Designing an antibody Fv against KaiB

The target is the circadian clock protein KaiB: MKQQDLNSEKKPKEKQKKSDKDKWILRLYVAGQTPKAVTAFDNLTKICEDQLKGKYAIEVIDLMKNPQLGAADQIFALPTLVRKLPVPVRKIIGDLSNTERVLIGLDLRPAE

The starting Fv, with residues numbered sequentially along each chain: VH: EVQLQQSGPVLVKPGASVKISCKASGYTSTDDFMHWVRQSNGKSLEWIGRIVIENGKPSYKHNFKDKASLTVDKSSSTAYMELHSLTSEDSAVYYCARGAFEYWGQGTTLTVSS VL: QAVVTQESALTTSPGETVTLTCRSSTGAVGNKHIVNWVQEKPDHLFTGLIAGTSNRLPGVPARFSGSLIGDKAALTITGAQTEDEAIYFCALLWAGVWVFGGGTKLTVL

Predicted starting complex, target first:
């Protein structure tokens, strides 16, 4: 698993022992702060704090001004959540309101 | 251009309820929020809550859950905030704001005095 | 619960670059927050400047930019103008709740 630091802030060096290479990398693609986008962000944050506390990074990417930013992940609907790490890549479209489907889609709960 | 026009200033006694309106013009999208924010003593801003314009679903900051009731009339492009059981602590200027706080109403001054 | 802290006042001069910061009591401001910036001019004239940390809203002059610096959100005015004298608020969304900072009064002399 590859560590990805999505901001350029330097952390205090005594914190580098954390398992940064085990960190989940999640991108949430949005077009502005619409109700579906904000709902998706709130739901994602809640799931991550409950299931992945201290082990995740979320990058919110707003395509309103720069739609080309979605090309690498082939984004065709918004909002869309993409788990970049751990592999394999997972995508979930929508406002993430069905917690169970999101947990299954992120491999945090087994499918039945 | 988007404009948000709020109802005028209100002077009431403690215990009263009031309803503040916020009418949007120049903006037709219902895929958006209307937020309500108050400013006390001309300084601090407090987010009260928001309502999804398309379906009227409100969300509130916890301490305003029993103080405010948000509604929207999509057909008239008007959002409403009703404030209940007013005390002098509720005296403030109340604002509506769209979406990402890009457009704000002119404010509604609420004075609660005995 | 969360407290969002901004400088209470800053003074700059026309043409100078000034940076306003926004810090959270719950930890570093980062990609797990939505960060918006709002300007208040006299007589309660509020307008949005920045949405989502760095996205300048329509009609906002290019001298305004938003970023993350260290563990804070930042609003930078590059080449300040006298009409930029105002109060600037940041707002953070976290856990379903928006929290505003106390506002920074910017004086341009």
């Amino acid at each position: 698993m590859k560590q990805q630091d999505l901001n350029s802030e330097k952390k205090p060096k005594e914190k580098q022992k954390k398992s940064d290479k085990d960190k989940w990398i999640l991108r949430l693609y949005v077009a502005g702060q619409t109700p579906k986008a904000v709902t998706a962000f709130d739901n994602l944050t809640k799931i991550c704090e409950d299931q992945l506390k201290g082990k995740y990074a979320i990058e919110v990417i707003d395509l309103m001004k720069n739609p080309q930013l979605g090309a690498a992940d082939q984004i065709f609907a918004l909002p869309t959540l993409v788990r970049k790490l751990p592999v394999p890549v997972r995508k979930i479209i929508g406002d993430l309101s069905n917690t169970e489907r999101v947990l299954i889609g992120l491999d945090l709960r087994p499918a039945e | 251009e988007v404009q948000l026009q709020q109802s005028g200033p209100v002077l009431v006694k403690p215990g009263a309820s009031v309803k503040i309106s916020c009418k949007a013009s120049g903006y037709t999208s219902t895929d958006d929020f209307m937020h309500w924010v108050r400013q006390s003593n001309g300084k601090s801003l407090e987010w009260i809550g928001r309502i999804v314009i398309e379906n009227g679903k409100p969300s509130y900051k916890h301490n305003f859950k029993d103080k405010a009731s948000l509604t929207v009339d999509k057909s008239s492009s008007t959002a409403y905030m009703e404030l209940h059981s007013l005390t002098s602590e509720d005296s403030a200027v109340y604002y509506c704001a769209r979406g990402a706080f890009e457009y704000w109403g002119q404010g509604t001054t609420l004075t609660v005095s005995s | 619960q969360a407290v969002v802290t901004q400088e209470s006042a800053l003074t700059t001069s026309p043409g100078e670059t000034v940076t306003l910061t926004c810090r959270s009591s719950t930890g570093a401001v980062g990609n797990k927050h939505i960060v918006n910036w709002v300007q208040e001019k006299p007589d309660h004239l509020f307008t949005g400047l920045i949405a989502g940390t760095s996205n300048r809203l329509p009609g906002v002059p290019a001298r305004f930019s938003g970023s993350l610096i260290g563990d804070k959100a930042a609003l930078t005015i590059t080449g300040a103008q006298t009409e930029d004298e105002a109060i600037y608020f940041c707002a953070l969304l976290w856990a379903g709740v928006w929290v505003f900072g106390g506002g920074t009064k910017l004086t341009v002399l």

All structures and binding effects here are model predictions, and experiments might show something different.

1. What does light-chain N31Y, in CDR-L1, do to the starting design? Prediction: Binding is essentially unchanged. The asparagine rests against target E59, and the tyrosine does the same, so the larger ring finds no new partner in this setting. The starting design remains the current lead.

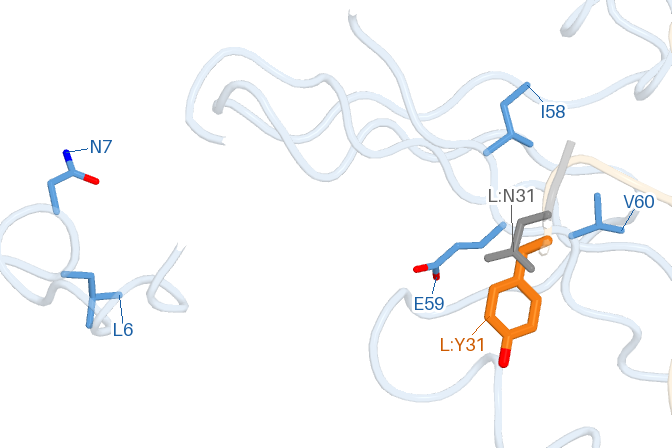
Light-chain N31Y near target I58, E59 and V60, with the old side chain in gray, the new one in orange and target residues in blue. These views use one predicted model apiece and draw its polar contacts as dashes; the text counts only contacts that most of the models share.

2. How does the Fv respond to heavy-chain D31W and F33L together with light-chain K32W? Prediction: Binding is far weaker, and the model cannot place the Fv reliably. In the current lead, heavy-chain D31 meets target T34, heavy-chain F33 covers target P35 and V38, and light-chain K32 forms a salt bridge with target E49. Tryptophan cannot supply that charge, but with three contacts disturbed at once, no single substitution can be blamed.

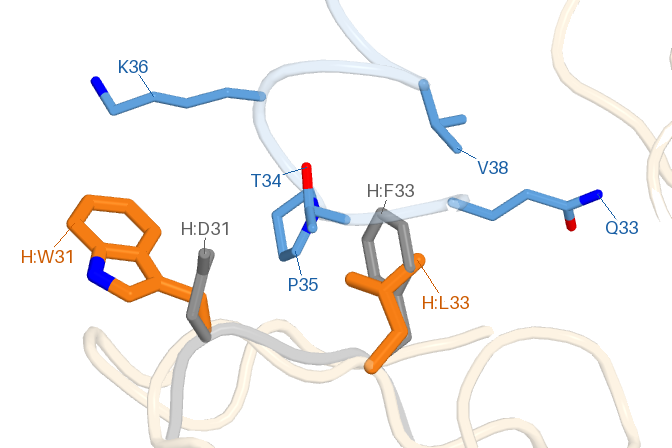
Heavy-chain D31W and F33L, laid onto the earlier pose, near target T34, P35 and V38.

3. What about heavy-chain F33Y alone, in CDR-H1? Prediction: The design scores level with the current lead and is not adopted. Tyrosine covers target P35 and V38 just as phenylalanine does, suggesting that either ring suits this nonpolar helical patch. Light-chain N31 also gains a hydrogen bond to the backbone of target I58, without a net benefit.

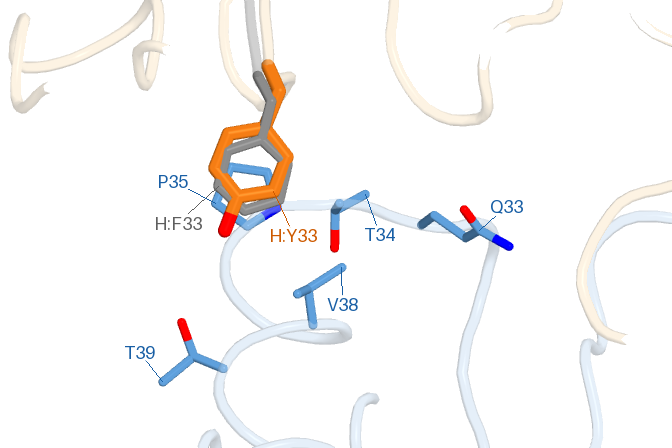
Heavy-chain F33Y beside target P35 and V38.

4. What happens when light-chain L93G removes a side chain from CDR-L3? Prediction: The substitution is expected to impair binding. Leucine lies against target F41, whereas glycine makes no lasting contact. Light-chain I34 also trades target Q33 for V38. The likely cost is lost hydrophobic packing around the F41 ring, so leucine stays.

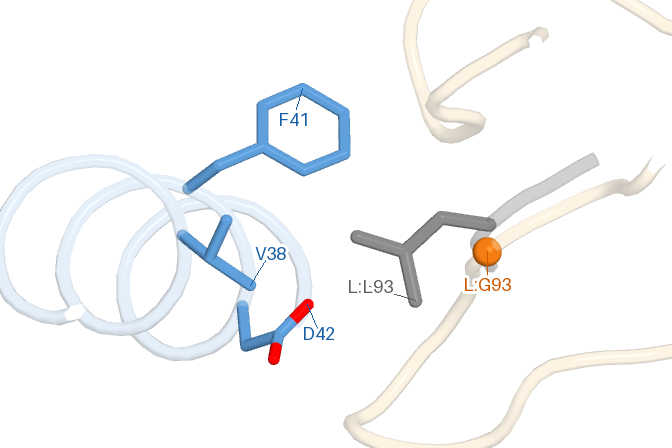
Light-chain L93G near target V38, F41 and D42.

5. How do heavy-chain D31F and light-chain R56G and G96S fare together? Prediction: The design scores far below the current lead, with no dependable binding position. Beforehand, heavy-chain D31 contacts target T34, while light-chain R56 and G96 only graze target K65 and D42, respectively. These modest contacts do not explain so large a loss.

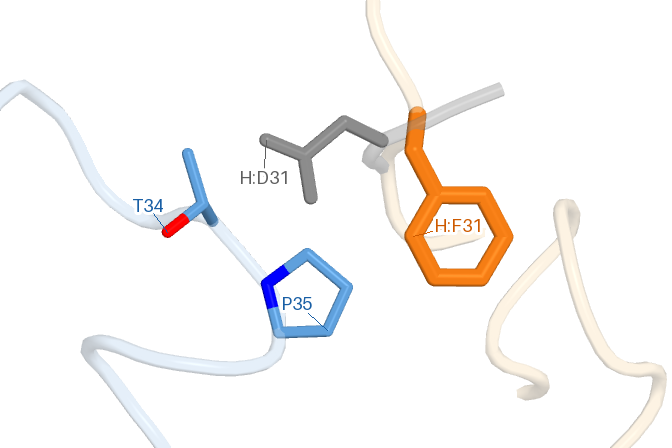
Heavy-chain D31F, laid onto the earlier pose, beside target T34 and P35.

6. What follows from heavy-chain V52N with light-chain K32H and I34F? Prediction: Binding is weaker, and the Fv shifts. In CDR-H2, asparagine only brushes target P35, where valine sat snugly. Histidine gives up the salt bridge to target E49 and meets F41 and V60 instead. Phenylalanine keeps the contacts with target Q33 and F41, adding V60 and a backbone hydrogen bond to Q33.

Elsewhere, light-chain N55 gains a hydrogen bond to target D62, but heavy-chain D31 leaves target T34 and light-chain L93 leaves target F41. The new contacts apparently do not repay the losses.

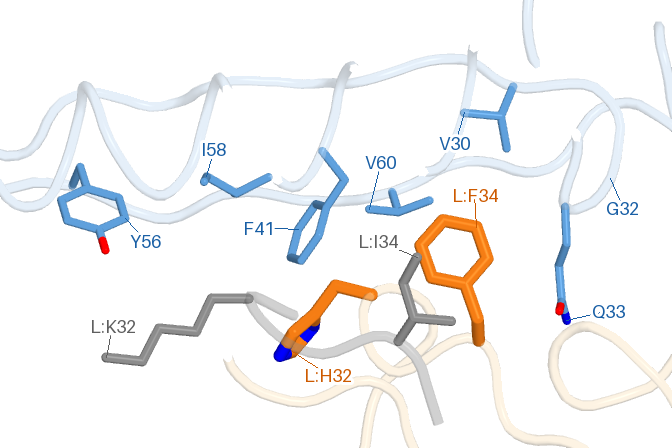
Light-chain I34F and K32H near target Q33, F41 and V60.

7. What is the effect of heavy-chain D32A and V52I with light-chain S54D? Prediction: This combination is expected to improve binding, and it becomes the current lead. Alanine, like the aspartate before it, only skims target P35, while isoleucine keeps valine's contact with that proline. In CDR-L2, the previously unengaged light-chain position 54 now makes a backbone hydrogen bond to target K65. Light-chain I34 loses target Q33. A larger nonpolar group by the proline and an acid near the lysine both make chemical sense, but the credit cannot be divided.

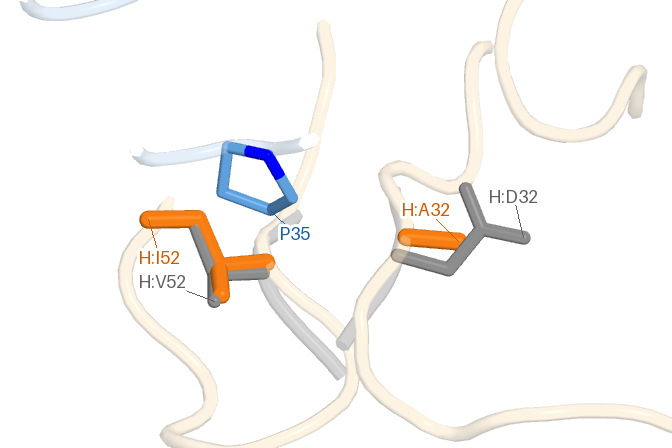
Heavy-chain V52I and D32A beside target P35.

8. How does this lead take light-chain I34V, D54Y and G96L? Prediction: Binding is much weaker, and the placement of the Fv becomes uncertain. The substitutions shorten the side chain against target F41, replace the aspartate bonded to target K65, and add bulk where glycine just reaches target D42. Any of these could contribute.

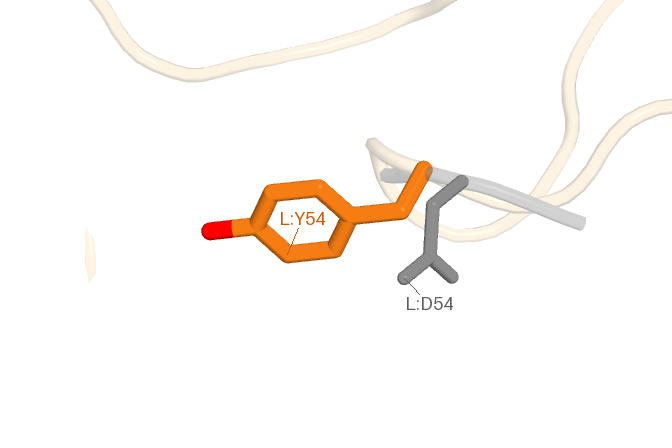
Light-chain D54Y, with no target residue close enough to be drawn.

9. What does light-chain H33W do in CDR-L1? Prediction: Binding stays about the same, and the current lead is kept. Histidine hardly reaches target F41, but tryptophan contacts target V30, Q33, A37, V38, F41 and V60, with a backbone hydrogen bond to Q33. Light-chain D54 gains a salt bridge to target K65, light-chain W98 reaches target Q33, and light-chain N31 moves from target A57 to F41. However, the salt bridge from light-chain K32 to target E49 disappears. The gains and losses may cancel: a larger contact area need not score higher.

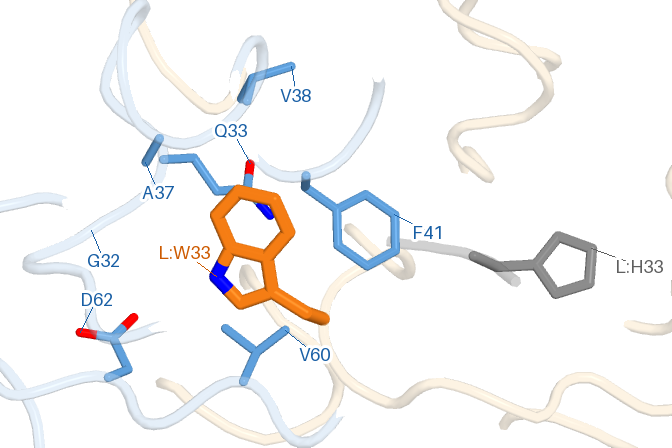
Light-chain H33W near target Q33, V38, F41 and V60, with the old binder laid onto the new pose.

10. What comes of light-chain N36M on its own? Prediction: The design scores far below the current lead and has no trustworthy docked position. The asparagine hydrogen-bonds to target Q33, an interaction that methionine's longer, nonpolar side chain is poorly equipped to replace. Since nothing else is substituted, this points to a need for a compact polar partner at that target loop.

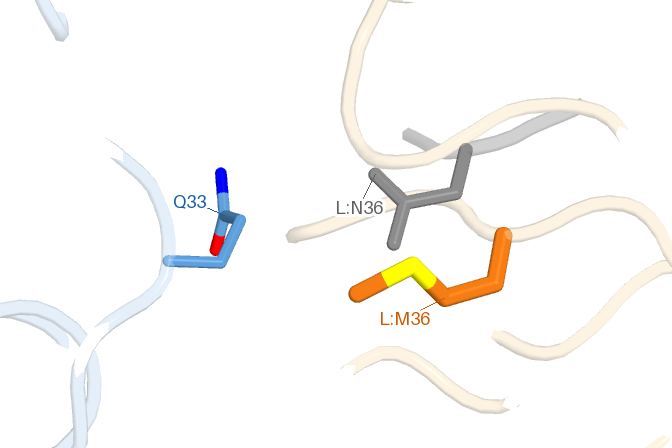
Light-chain N36M beside target Q33.

11. What if heavy-chain F33Q and R50F are combined with light-chain G30F? Prediction: Binding is far weaker, with the model unsure where the Fv sits. The design removes the ring over target P35 and V38 and the arginine that forms a salt bridge with target D42. It also puts a bulky group at a CDR-L1 glycine that had no regular target contact. Losing the first two interactions is a plausible cause, though neither is tested alone.

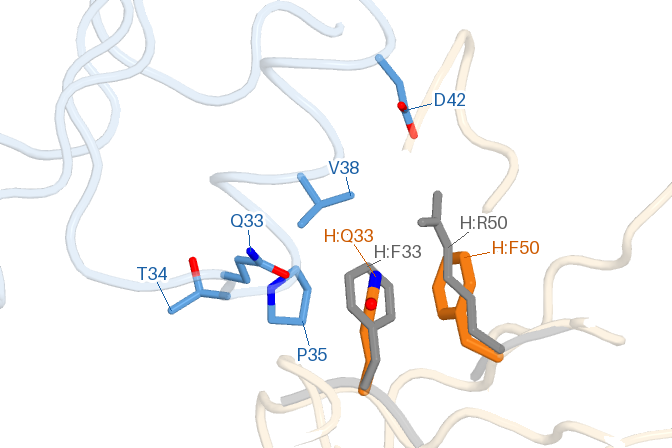
Heavy-chain F33Q and R50F, laid onto the earlier pose, near target P35, V38 and D42.

12. What does light-chain N31Y do when made in the current lead? Prediction: Here it is expected to improve binding, and it is carried forward. In this background the asparagine contacts target A57, rather than E59. Tyrosine spreads across the target strand at Y56, A57 and I58 and hydrogen-bonds to the Y56 backbone. The same substitution was neutral in design 1, so its value seems to depend on which part of the strand it faces.

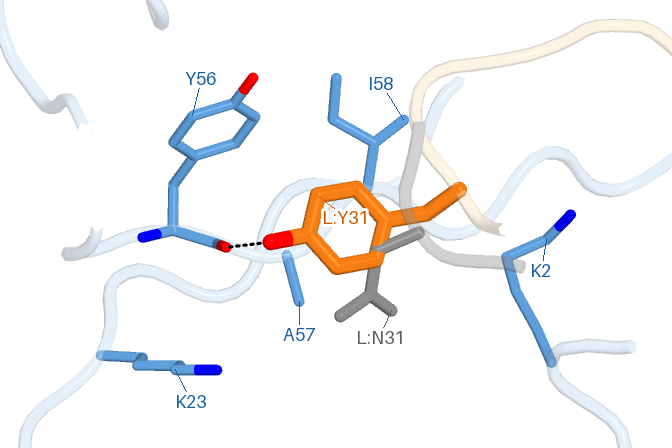
Light-chain N31Y beside target Y56, A57 and I58.

13. How does arginine compare at that position, in light-chain Y31R? Prediction: It scores below the current lead. The contacts with target Y56, A57 and I58 and the hydrogen bond give way to a contact with E59, and light-chain K32 loses its packing and salt bridge with target E49. Light-chain L93 and W94 regain target F41 and T45, respectively, but tyrosine is retained. A flexible, charged chain seems a poorer match for this strand than a flat ring.

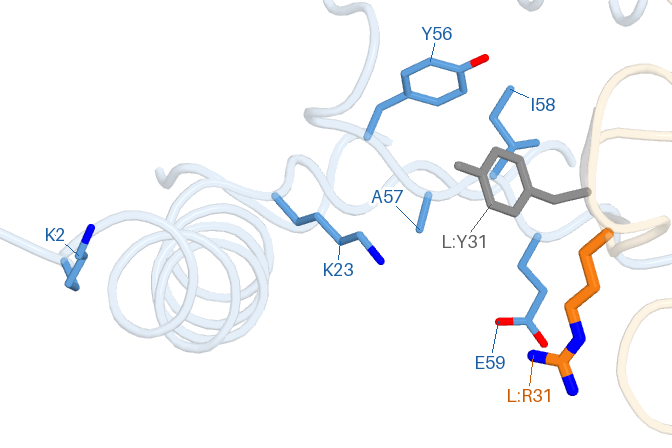
Light-chain Y31R near target Y56, A57, I58 and E59.

14. And what of light-chain Y31F, which removes only the hydroxyl? Prediction: Binding is stronger, making this the current lead. Phenylalanine still lies across target Y56, A57 and I58, but without the hydrogen bond to the Y56 backbone. The ring therefore appears to be the useful part. The hydroxyl may cost more to strip of water than its bond returns, although the contacts alone do not establish this.

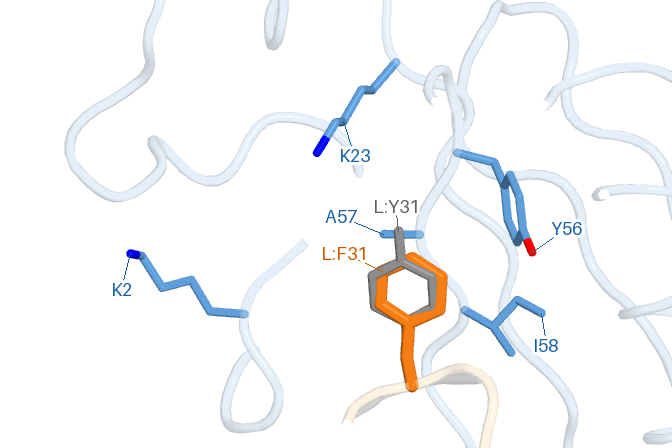
Light-chain Y31F beside target Y56, A57 and I58.

15. How does heavy-chain A32I fare alongside light-chain F31L and G96S? Prediction: The design scores far below the current lead. Leucine keeps only the packing against target A57, with a backbone-to-backbone hydrogen bond to I58. Isoleucine and serine remain as marginal as their predecessors, near target P35 and D42, respectively.

The salt bridge from heavy-chain R50 to target D42 is lost, as is the packing of heavy-chain D31 against target T34 and of light-chain K32 against target E49. Light-chain L93 regains target F41, but light-chain R56 approaches the similarly charged target K65. The damage is too widespread to assign to one substitution.

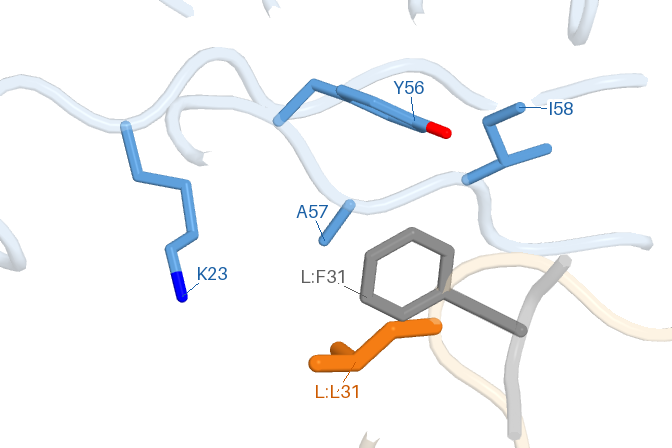
Light-chain F31L beside target Y56, A57 and I58.

16. What results from heavy-chain A100K with light-chain G52Y and D54T? Prediction: Binding is much weaker, and the Fv is displaced. Lysine keeps alanine's contact with target Q33. Where glycine only grazed Q33, tyrosine meets target V30, G32, Q33, V60 and D62, with backbone hydrogen bonds involving G32 and Q33. Threonine loses the bond to target K65, and light-chain K32 no longer lies against target E49. Added bulk around Q33 may push the Fv out of position.

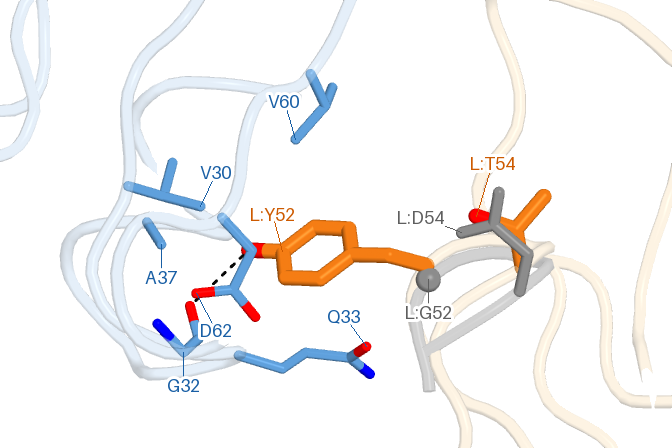
Light-chain G52Y and D54T near target V30, G32, Q33, V60 and D62.

17. What does heavy-chain A100L do by itself in CDR-H3? Prediction: It is expected to impair binding severely. Leucine keeps target Q33 and adds V38, but the Fv moves. Light-chain I34 gains target V38, and light-chain G96 gains a backbone hydrogen bond to target D42. Against this, light-chain N36 and D54 lose their hydrogen bonds to target Q33 and K65, and light-chain K32 loses its packing against target E49. Alanine's small size probably lets those interactions form.

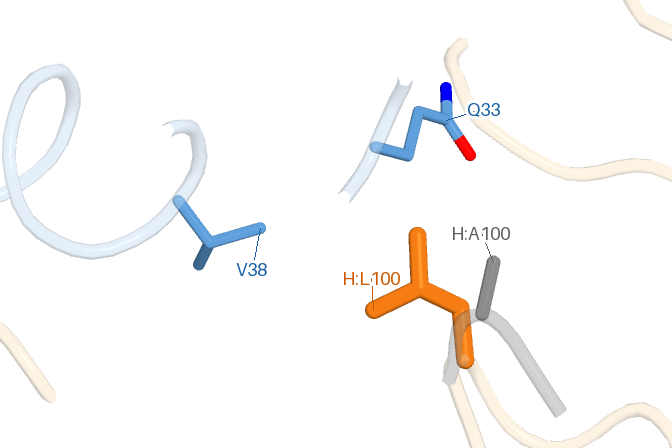
Heavy-chain A100L beside target Q33 and V38.

18. How do heavy-chain F33T, R50E and A100P act together? Prediction: Binding is far weaker, and the Fv docks differently. Threonine leaves target P35 and V38 and only brushes T39 and N43, while proline moves from target Q33 onto P35 and V38. Glutamate replaces the salt bridge to target D42 with a close approach of like charges, although it pairs with target K46. That new pairing does not appear to compensate for the rearrangement.

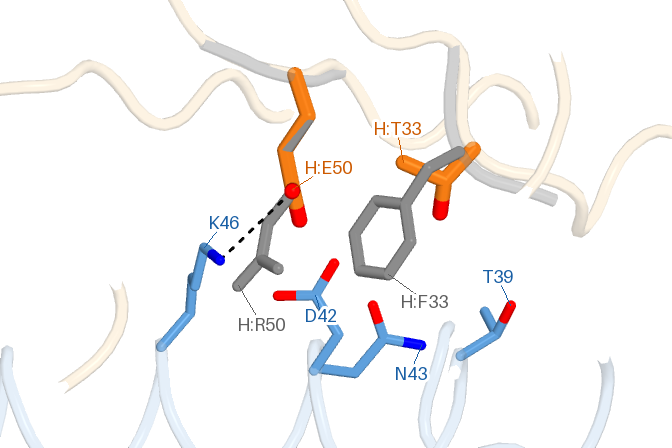
Heavy-chain F33T and R50E near target T39, D42, N43 and K46, with the old binder laid onto the new pose.

The best overall is design 14, which carries heavy-chain D32A and V52I and light-chain N31F and S54D. Its predicted binding is far stronger than that of the starting design, and its interface is modelled with confidence.

Its sequence is: VH: EVQLQQSGPVLVKPGASVKISCKASGYTSTDAFMHWVRQSNGKSLEWIGRIIIENGKPSYKHNFKDKASLTVDKSSSTAYMELHSLTSEDSAVYYCARGAFEYWGQGTTLTVSS VL: QAVVTQESALTTSPGETVTLTCRSSTGAVGFKHIVNWVQEKPDHLFTGLIAGTDNRLPGVPARFSGSLIGDKAALTITGAQTEDEAIYFCALLWAGVWVFGGGTKLTVL

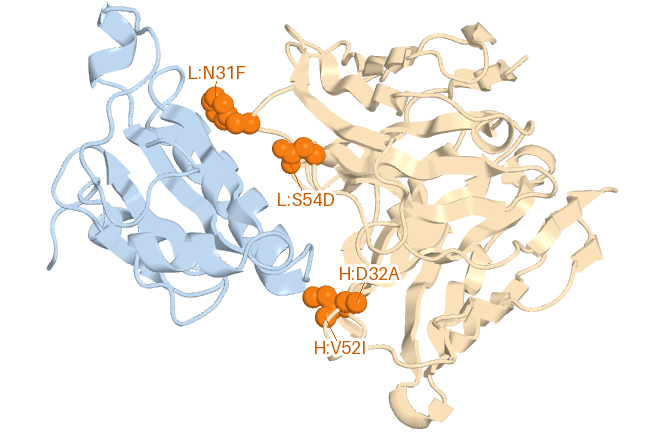
The whole final complex, with the target in pale blue, the binder in pale orange and the side chains that differ from the start as orange spheres.

For KaiB, the predictions favor nonpolar packing held in place by a few polar interactions. On the target helix, P35 and V38 suit an aromatic ring at heavy-chain 33, with isoleucine at heavy-chain 52 also against P35. Target F41 is covered by light-chain I34, and light-chain L93 is worth keeping although its contact comes and goes. The target strand at Y56, A57 and I58 favors a ring at light-chain 31, preferably phenylalanine.

Target Q33 favors the hydrogen-bonding light-chain N36 and the small heavy-chain A100, with heavy-chain D31 beside target T34. The best design pairs target D42 and E49 with the positive heavy-chain R50 and light-chain K32, and meets target K65 with light-chain D54 and N55, though these roles are not tested singly. The predictions argue against methionine at light-chain 36, bulk at heavy-chain 100, arginine at light-chain 31, glycine at light-chain 93, and extra contacts that come at the price of existing salt bridges and hydrogen bonds.